Side-chain changes in a minibinder against a PE domain-containing protein

How does a small protein grip a helical surface where oily and charged side chains lie close together? The target, a PE domain-containing protein, presents alanines, leucines and a tyrosine among acidic and basic neighbours. A binder has to cover the nonpolar parts while leaving the polar groups with either water or a suitable partner.

The target sequence is: MSDDIHEYNPISVEREILSTVNELSKGIGTARDAHKSFLEAERAYKRAYARAFMAHKGPQTEKRVAANIVPEVMDAEDQRDALDVAYSYAKDLNKALSSKLDAIRSVGASVRQAYANAGRGEW

The starting design, a 64-residue minibinder, is: VPRYSADNPQDRIVIRLMAKIAVEADLSESEVAENLRARGADVPPELIREMVAEFRREKARRAR

Predicted structure:
């Protein structure tokens, strides 16, 4: 929260709105890129797992356990999991920016009304 | 208890990815810090400054 809410006037509110709109616009593209990166990592993990599963000789239960501890598979899983979190974060950021924008626009309406009243005088 | 700790190597990977995403969205350093804290990331201020600076330089290089 800002240290001093008395700093808002019509100009500073408009500047904050434009800044937040820019952030949201960039965030939409960033979320798309994060989603693509996650899907690429998911495919890489599935391929690494399949290679490890097929390479191990034994019953299916044993093959699954062996595949899960192969370093290549573990690394791919870690990468996929990190990108899953990053994508979730990118979506949440866009939601938070959208909510912030709505709140600032509401403040802006109140600020503009206060300045209009002060300029009109007493009638 | 923080959801992500800068002391944990695996958590640092996630923290860095979140910071990079926020910088790509043109968030200020203080906005990055606030957003990371809201996600449960316990990150020292100097590390936030370092990550933001790093990712801003990287972004500037791509734009050239």
């Amino acid at each position: 929260m800002s240290d001093d809410i008395h700093e808002y006037n019509p100009i500073s509110v408009e500047r904050e709105i434009l800044s937040t709109v820019n952030e949201l616009s960039k965030g939409i593209g960033t979320a798309r890129d994060a989603h693509k990166s996650f899907l690429e990592a998911e495919r890489a993990y599935k391929r690494a797992y399949a290679r490890a599963f097929m390479a191990h000789k034994g019953p299916q239960t044993e093959k699954r356990v062996a595949a899960n501890i192969v370093p290549e598979v573990m690394d791919a899983e870690d990468q996929r999991d990190a990108l899953d979190v990053a994508y979730s974060y990118a979506k949440d950021l866009n939601k938070a920016l959208s909510s912030k924008l709505d709140a600032i626009r509401s403040v802006g309406a109140s600020v503009r009304q206060a300045y209009a009243n002060a300029g009109r005088g007493e009638w | 208890v923080p959801r992500y700790s800068a002391d944990n190597p695996q958590d640092r990977i996630v923290i860095r990815l979140m910071a990079k995403i926020a910088v790509e969205a043109d968030l200020s350093e203080s906005e990055v810090a606030e957003n990371l804290r809201a996600r449960g990331a316990d990150v020292p201020p100097e590390l936030i400054r370092e990550m933001v600076a790093e990712f801003r330089r990287e972004k500037a290089r791509r734009a050239r």

Every structure and every shift in binding described here is computed rather than measured. Each variant makes one change to the running best and is compared with it.

Does Arg39→Glu, in the binder's second helix, tend to improve or spoil binding? It is predicted to spoil it. Arg39 lies against target Tyr89 and forms a salt bridge with target Asp92, whereas the glutamate variant cannot be placed reliably on the target. A negative charge near Asp92 may be repelled. The starting design remains the running best.

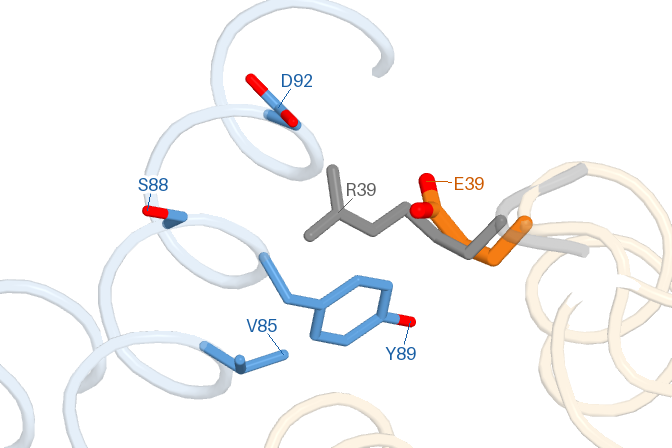
Arg39→Glu, with the old side chain in gray, the new one in orange, and target Val85, Ser88, Tyr89 and Asp92 in blue. Here and below, any dashes link polar atoms that lie close in one sampled model; the discussion ignores those that don't recur across predictions.

Does Leu27→Lys, in the loop between the binder's first and second helices, improve binding? No, it makes predicted binding worse. Leu27 rests against target Glu23, and with lysine the modelled complex becomes uncertain. Although lysine could in principle pair with that glutamate, the leucine's nonpolar bulk seems more useful here, and it stays.

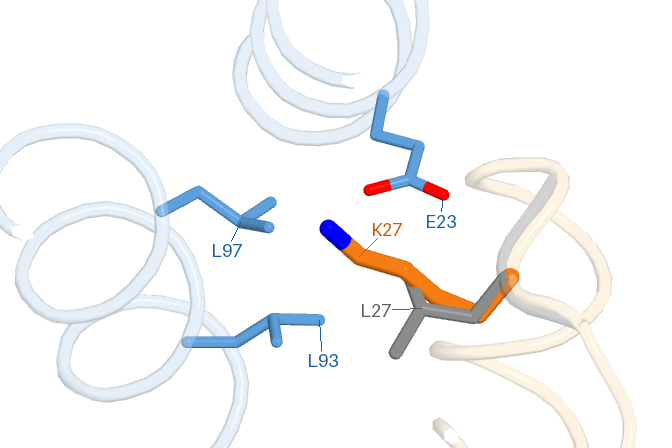
Leu27→Lys, laid onto the earlier design's pose, with target Glu23, Leu93 and Leu97.

Is Arg39→Asn, in the binder's second helix, likely to harm binding? No, it is predicted to be highly beneficial. Asparagine keeps the contact with target Tyr89 and gives up the salt bridge to target Asp92, so these contacts alone do not explain the gain. A short, neutral side chain may suit this spot better than either arginine or glutamate. This variant becomes the running best.

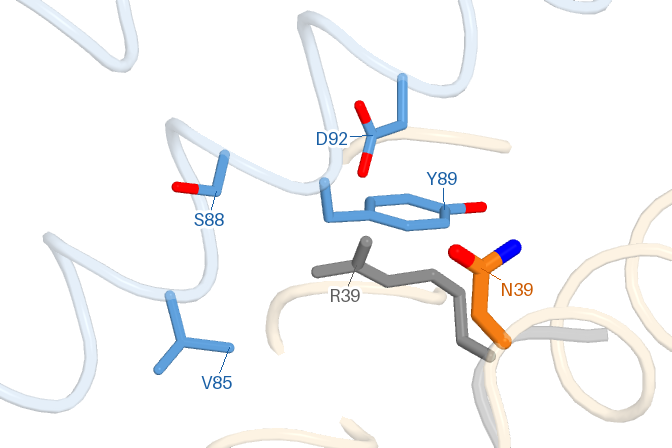
Arg39→Asn beside target Val85, Ser88, Tyr89 and Asp92.

In brief, what does Leu27→His in the binder's loop mean for binding? A steep predicted decline. In the running best, Leu27 touches target Leu93 as well as Glu23, while the histidine variant has no dependable bound arrangement. A flat, polar ring is probably a poor substitute in a leucine-to-leucine contact. The change is dropped.

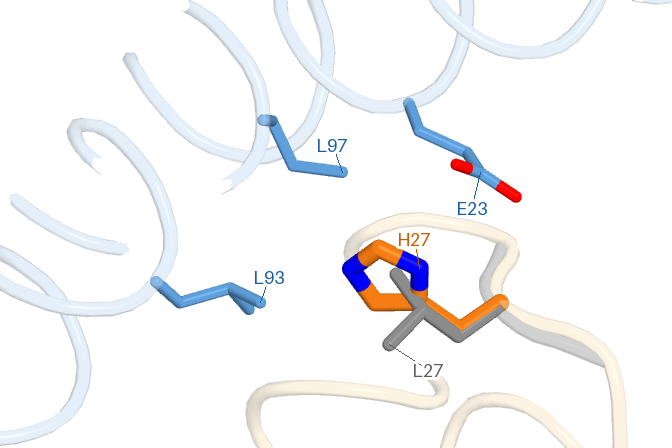
Leu27→His, overlaid on the earlier design's pose, with target Glu23, Leu93 and Leu97.

Would Ile21→Gln, in the binder's first helix, tend to improve binding or spoil it? It is expected to spoil it badly. Ile21 nestles among target Thr30, Ala86, Tyr89 and Ala90, spanning both helices of the site. With glutamine, the binder's placement is in doubt, plausibly because an amide is costly to bury in such nonpolar surroundings. Isoleucine stays.

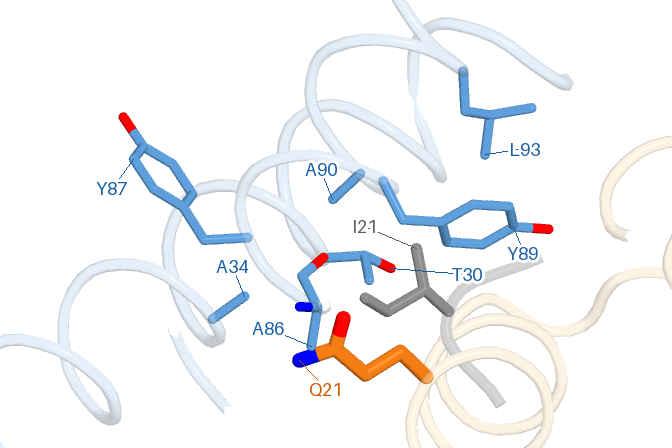
Ile21→Gln among target Thr30, Ala86, Tyr89 and Ala90.

Does Ile21→Trp, at the same binder position, improve binding? No, it makes computed binding far worse. Isoleucine's fit against target Thr30, Ala86, Tyr89 and Ala90 gives way to a complex that cannot be modelled with confidence. Tryptophan is hydrophobic but much larger, which suggests that size matters here along with polarity. The running best is unchanged.

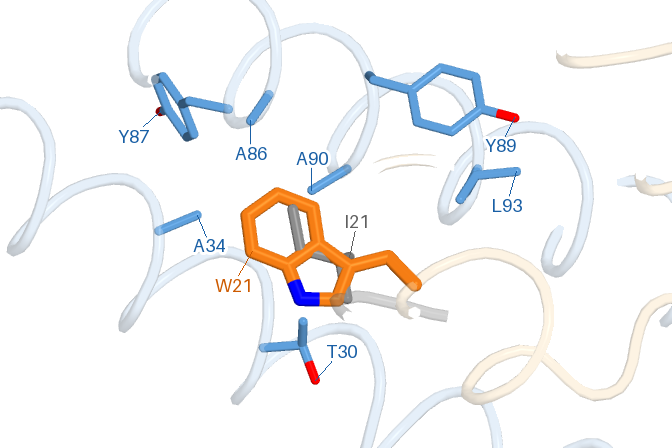
Ile21→Trp with target Thr30, Ala34, Ala86, Tyr89 and Ala90.

Is Glu31→Asp, in the binder's second helix, likely to be harmful? Yes, it is predicted to harm binding. Glu31 forms a salt bridge with target Lys100 while sitting near the like charge of target Glu23. Aspartate, one carbon shorter, loses the bridge but remains close to Glu23, apparently keeping the repulsion without the reward. Glutamate is retained.

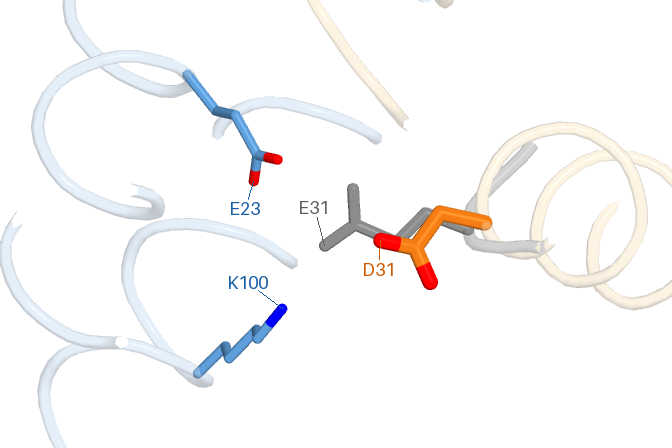
Glu31→Asp with target Glu23 and Lys100.

What is the predicted effect on binding of Gln10→Lys, in the binder's first helix? Improvement. Glutamine only grazes target Asp78, whereas lysine settles against it and forms a salt bridge. A long, positively charged side chain seems well matched to this acidic end of the site. Lys10 joins Asn39 in the running best.

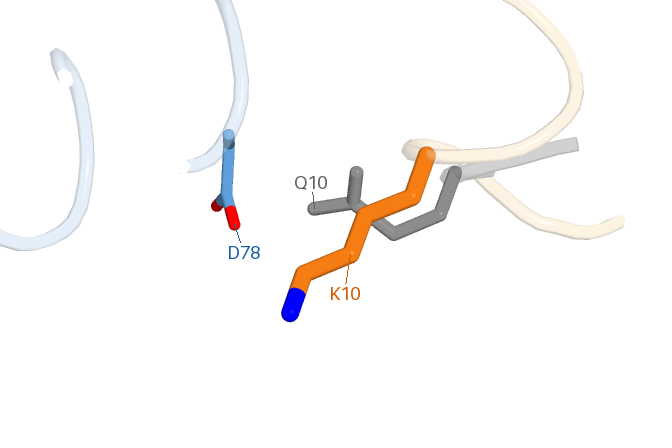
Gln10→Lys beside target Asp78.

Does Ala22→Asn, in the binder's first helix, tend to help or spoil binding? It is predicted to spoil it severely. Ala22 makes only glancing contact with target Tyr89 and Leu93. Asparagine presses against Tyr89 and hydrogen-bonds to it, but binder Asn35 loses both its hydrogen bond and its packing with that tyrosine. The new amide appears to displace an existing partner, and alanine stays.

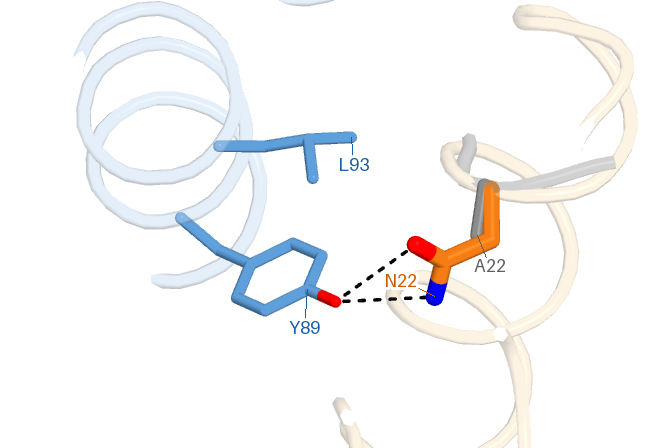
Ala22→Asn next to target Tyr89 and Leu93.

Does Asn39→Arg, restoring the starting residue in the binder's second helix, improve binding? No, modelled binding gets worse. Arginine keeps the contact with target Tyr89 and regains the salt bridge to target Asp92. The contacts offer no clear cause, though an exposed salt bridge may not repay the cost of immobilizing a long side chain and removing some of its water. Asn39 is kept.

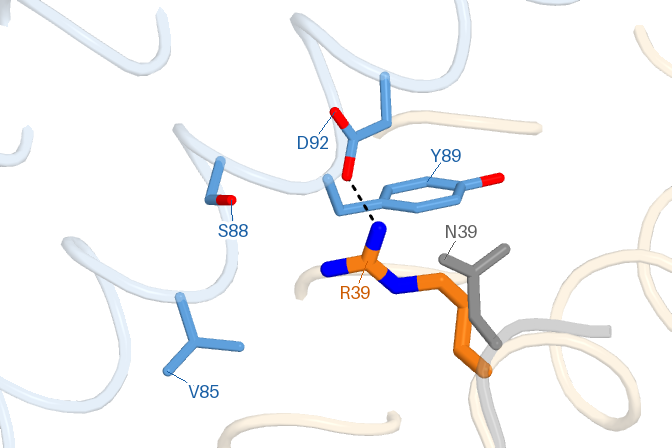
Asn39→Arg near target Val85, Ser88, Tyr89 and Asp92.

Is Leu17→Phe, in the binder's first helix, likely to hurt binding? Yes, it is expected to. Phenylalanine keeps leucine's contacts with target Ala82, Leu83 and Ala86 and adds Gln79. Elsewhere, binder Asp26 gains a salt bridge with target Lys26, but binder Lys59 comes near that same positive charge, and binder Glu24 loses touch with target Thr30. The larger ring may shift how the binder sits. Leucine remains.

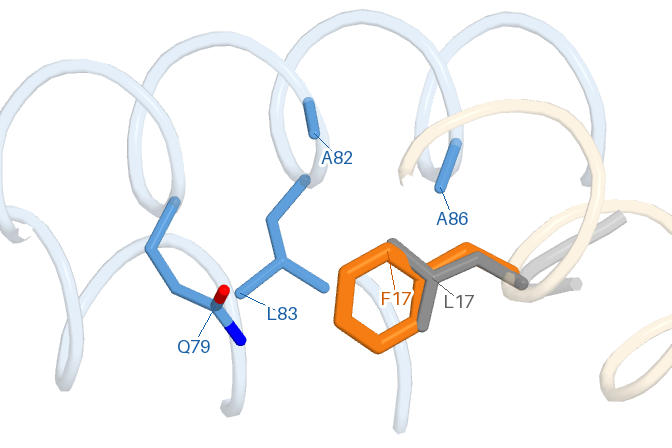
Leu17→Phe with target Gln79, Ala82, Leu83 and Ala86.

What verdict describes the predicted consequence for binding of Tyr4→Leu, in a loop near the binder's N-terminus? Decline. Tyrosine just brushes target Val85, and leucine makes no lasting contact with the target. So faint a contact hardly explains the result, although the ring might help support the binder's own structure. The change is not carried forward.

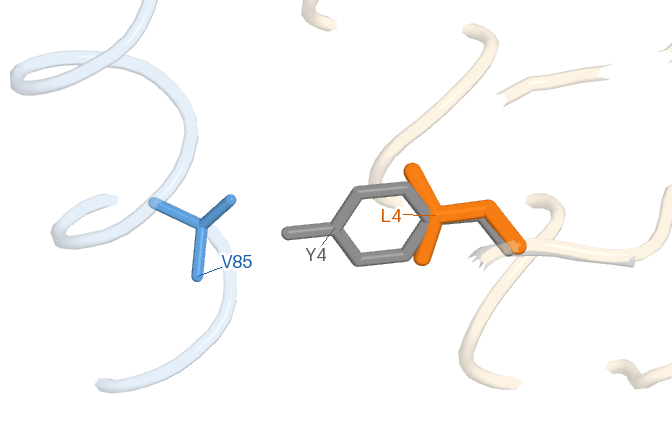
Tyr4→Leu shown with target Val85.

Would Leu27→Val, in the loop after the binder's first helix, tend to improve or spoil binding? It is computed to spoil it greatly. Leucine reaches target Glu23 and Leu93, but the valine variant finds no convincing position on the target. Since valine is also nonpolar, this result, alongside lysine and histidine, suggests that leucine's length and shape count too. Leu27 stays.

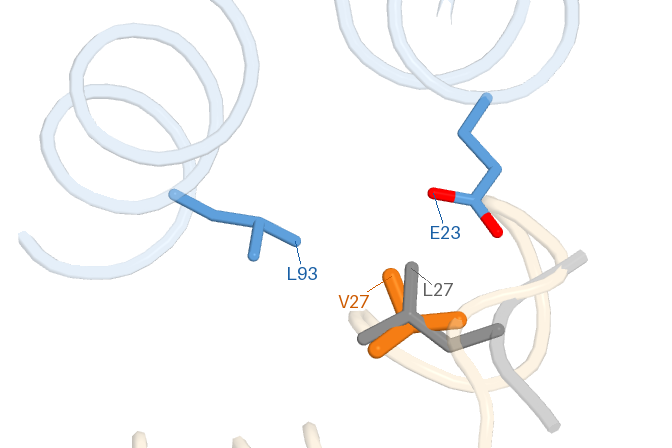
Leu27→Val beside target Glu23 and Leu93.

Does Val14→Met, in the binder's first helix, improve binding? No, predicted binding is much worse. Valine sits against target Ala82 and Val85, and with methionine it is unclear how the proteins meet. The helices may approach too closely here to accommodate a longer side chain. The running best keeps valine.

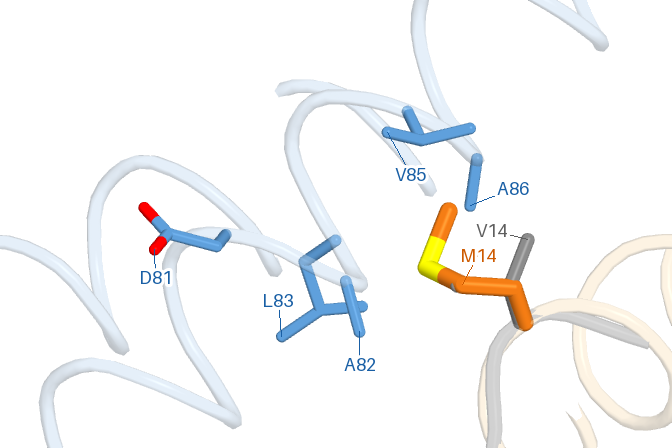
Val14→Met, laid onto the earlier design's pose, with target Asp81, Ala82, Val85 and Ala86.

Is Ala25→Met, at the end of the binder's first helix, likely to be harmful? No, it is predicted to benefit binding. Alanine touches only target Lys26, while methionine also reaches Gly27, Thr30 and Leu93. Binder Asp26 meanwhile trades its packing against target Lys26 for a salt bridge with it. The flexible methionine probably fills space beside the glycine, which has no side chain. Met25 enters the running best.

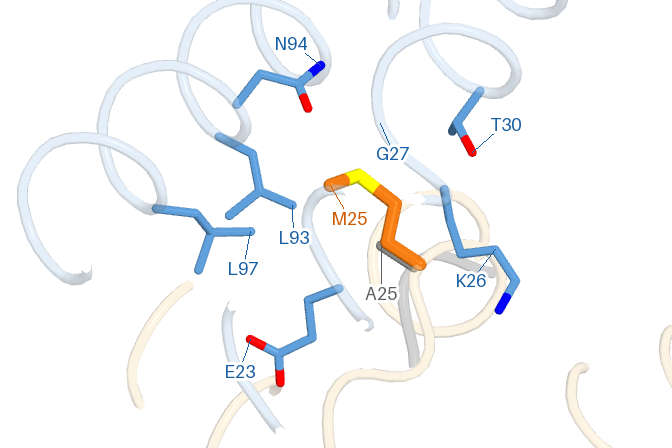
Ala25→Met among target Lys26, Gly27, Thr30 and Leu93.

Put briefly, what does Leu17→Ile in the binder's first helix do to binding? It brings a large predicted decline. Isoleucine still meets target Ala82 and Ala86 but loses Leu83. Binder Glu31 is no longer near the like charge of target Glu16, yet that apparent relief does not compensate. Branching closer to the backbone seems to cost useful reach, and leucine is retained.

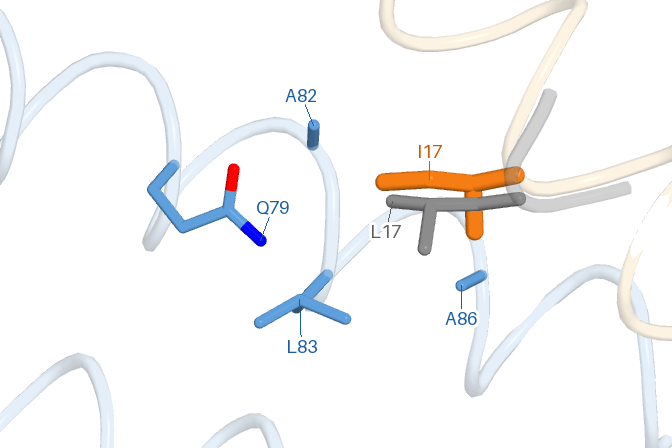
Leu17→Ile beside target Gln79, Ala82, Leu83 and Ala86.

Does Met25→Phe, at the end of the binder's first helix, tend to improve or spoil binding? It is predicted to spoil it. On the target, the ring keeps Gly27, Thr30 and Leu93, loses Lys26, and adds Ala90, Asn94 and Leu97. Binder Ala22 also gains contact with target Tyr89. However, binder Ile21 parts from target Thr30 and Ala86, and binder Asp26 loses its hydrogen bond to target Asn22. The rigid ring may make room for itself at its neighbours' expense. Methionine stays.

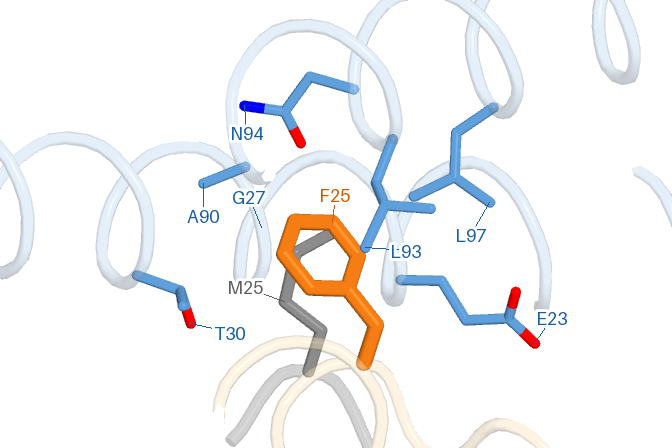
Met25→Phe with target Gly27, Thr30, Ala90, Leu93, Asn94 and Leu97.

Which design is best overall? It is the one carrying Gln10→Lys, Ala25→Met and Arg39→Asn. It is predicted to bind far better than the starting design, and its interface is modelled with confidence.

Its sequence is: VPRYSADNPKDRIVIRLMAKIAVEMDLSESEVAENLRANGADVPPELIREMVAEFRREKARRAR

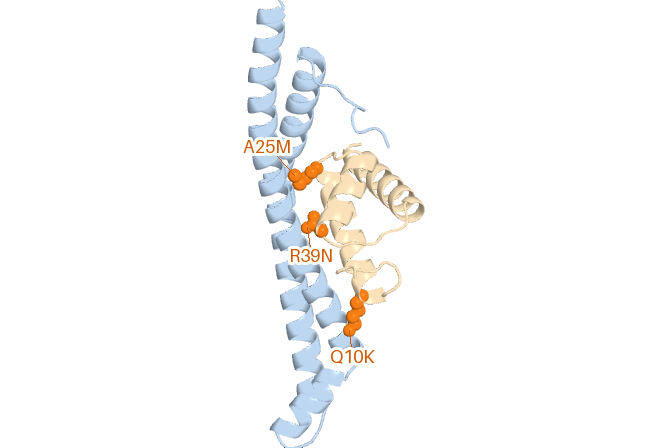
The whole final complex, with the target in pale blue, the binder in pale orange, and the side chains that differ from the start as orange spheres.

What, then, does this target want from a binder? The predictions favor a closely fitted nonpolar strip along the binder's first helix. Compact Val14 meets target Ala82 and Val85, Leu17 reaches target Leu83, Met18 lies against target Tyr89, and Ile21 spans target Thr30 and the surface around Ala86 and Ala90. Flexible Met25 and the loop's Leu27 extend the strip over target Leu93.

Around that strip, they favor charges long enough to reach a partner, with binder Lys10 at target Asp78 and binder Glu31 at target Lys100. Binder Asp26 pairs with target Asn22 and Lys26. Beside target Tyr89, the preferred arrangement has neutral amides at binder positions 35 and 39 and a small alanine at 22. Tyrosine is preferred to leucine at binder position 4, for unclear reasons.

The predictions disfavor polar replacements at binder positions 21 and 27, extra bulk at 14, 17 and 21, shorter reach at 17, 27 and 31, phenylalanine in place of Met25, and either arginine or glutamate at 39. They also suggest judging each new contact across the whole interface, since a side chain can gain partners while its neighbours lose theirs.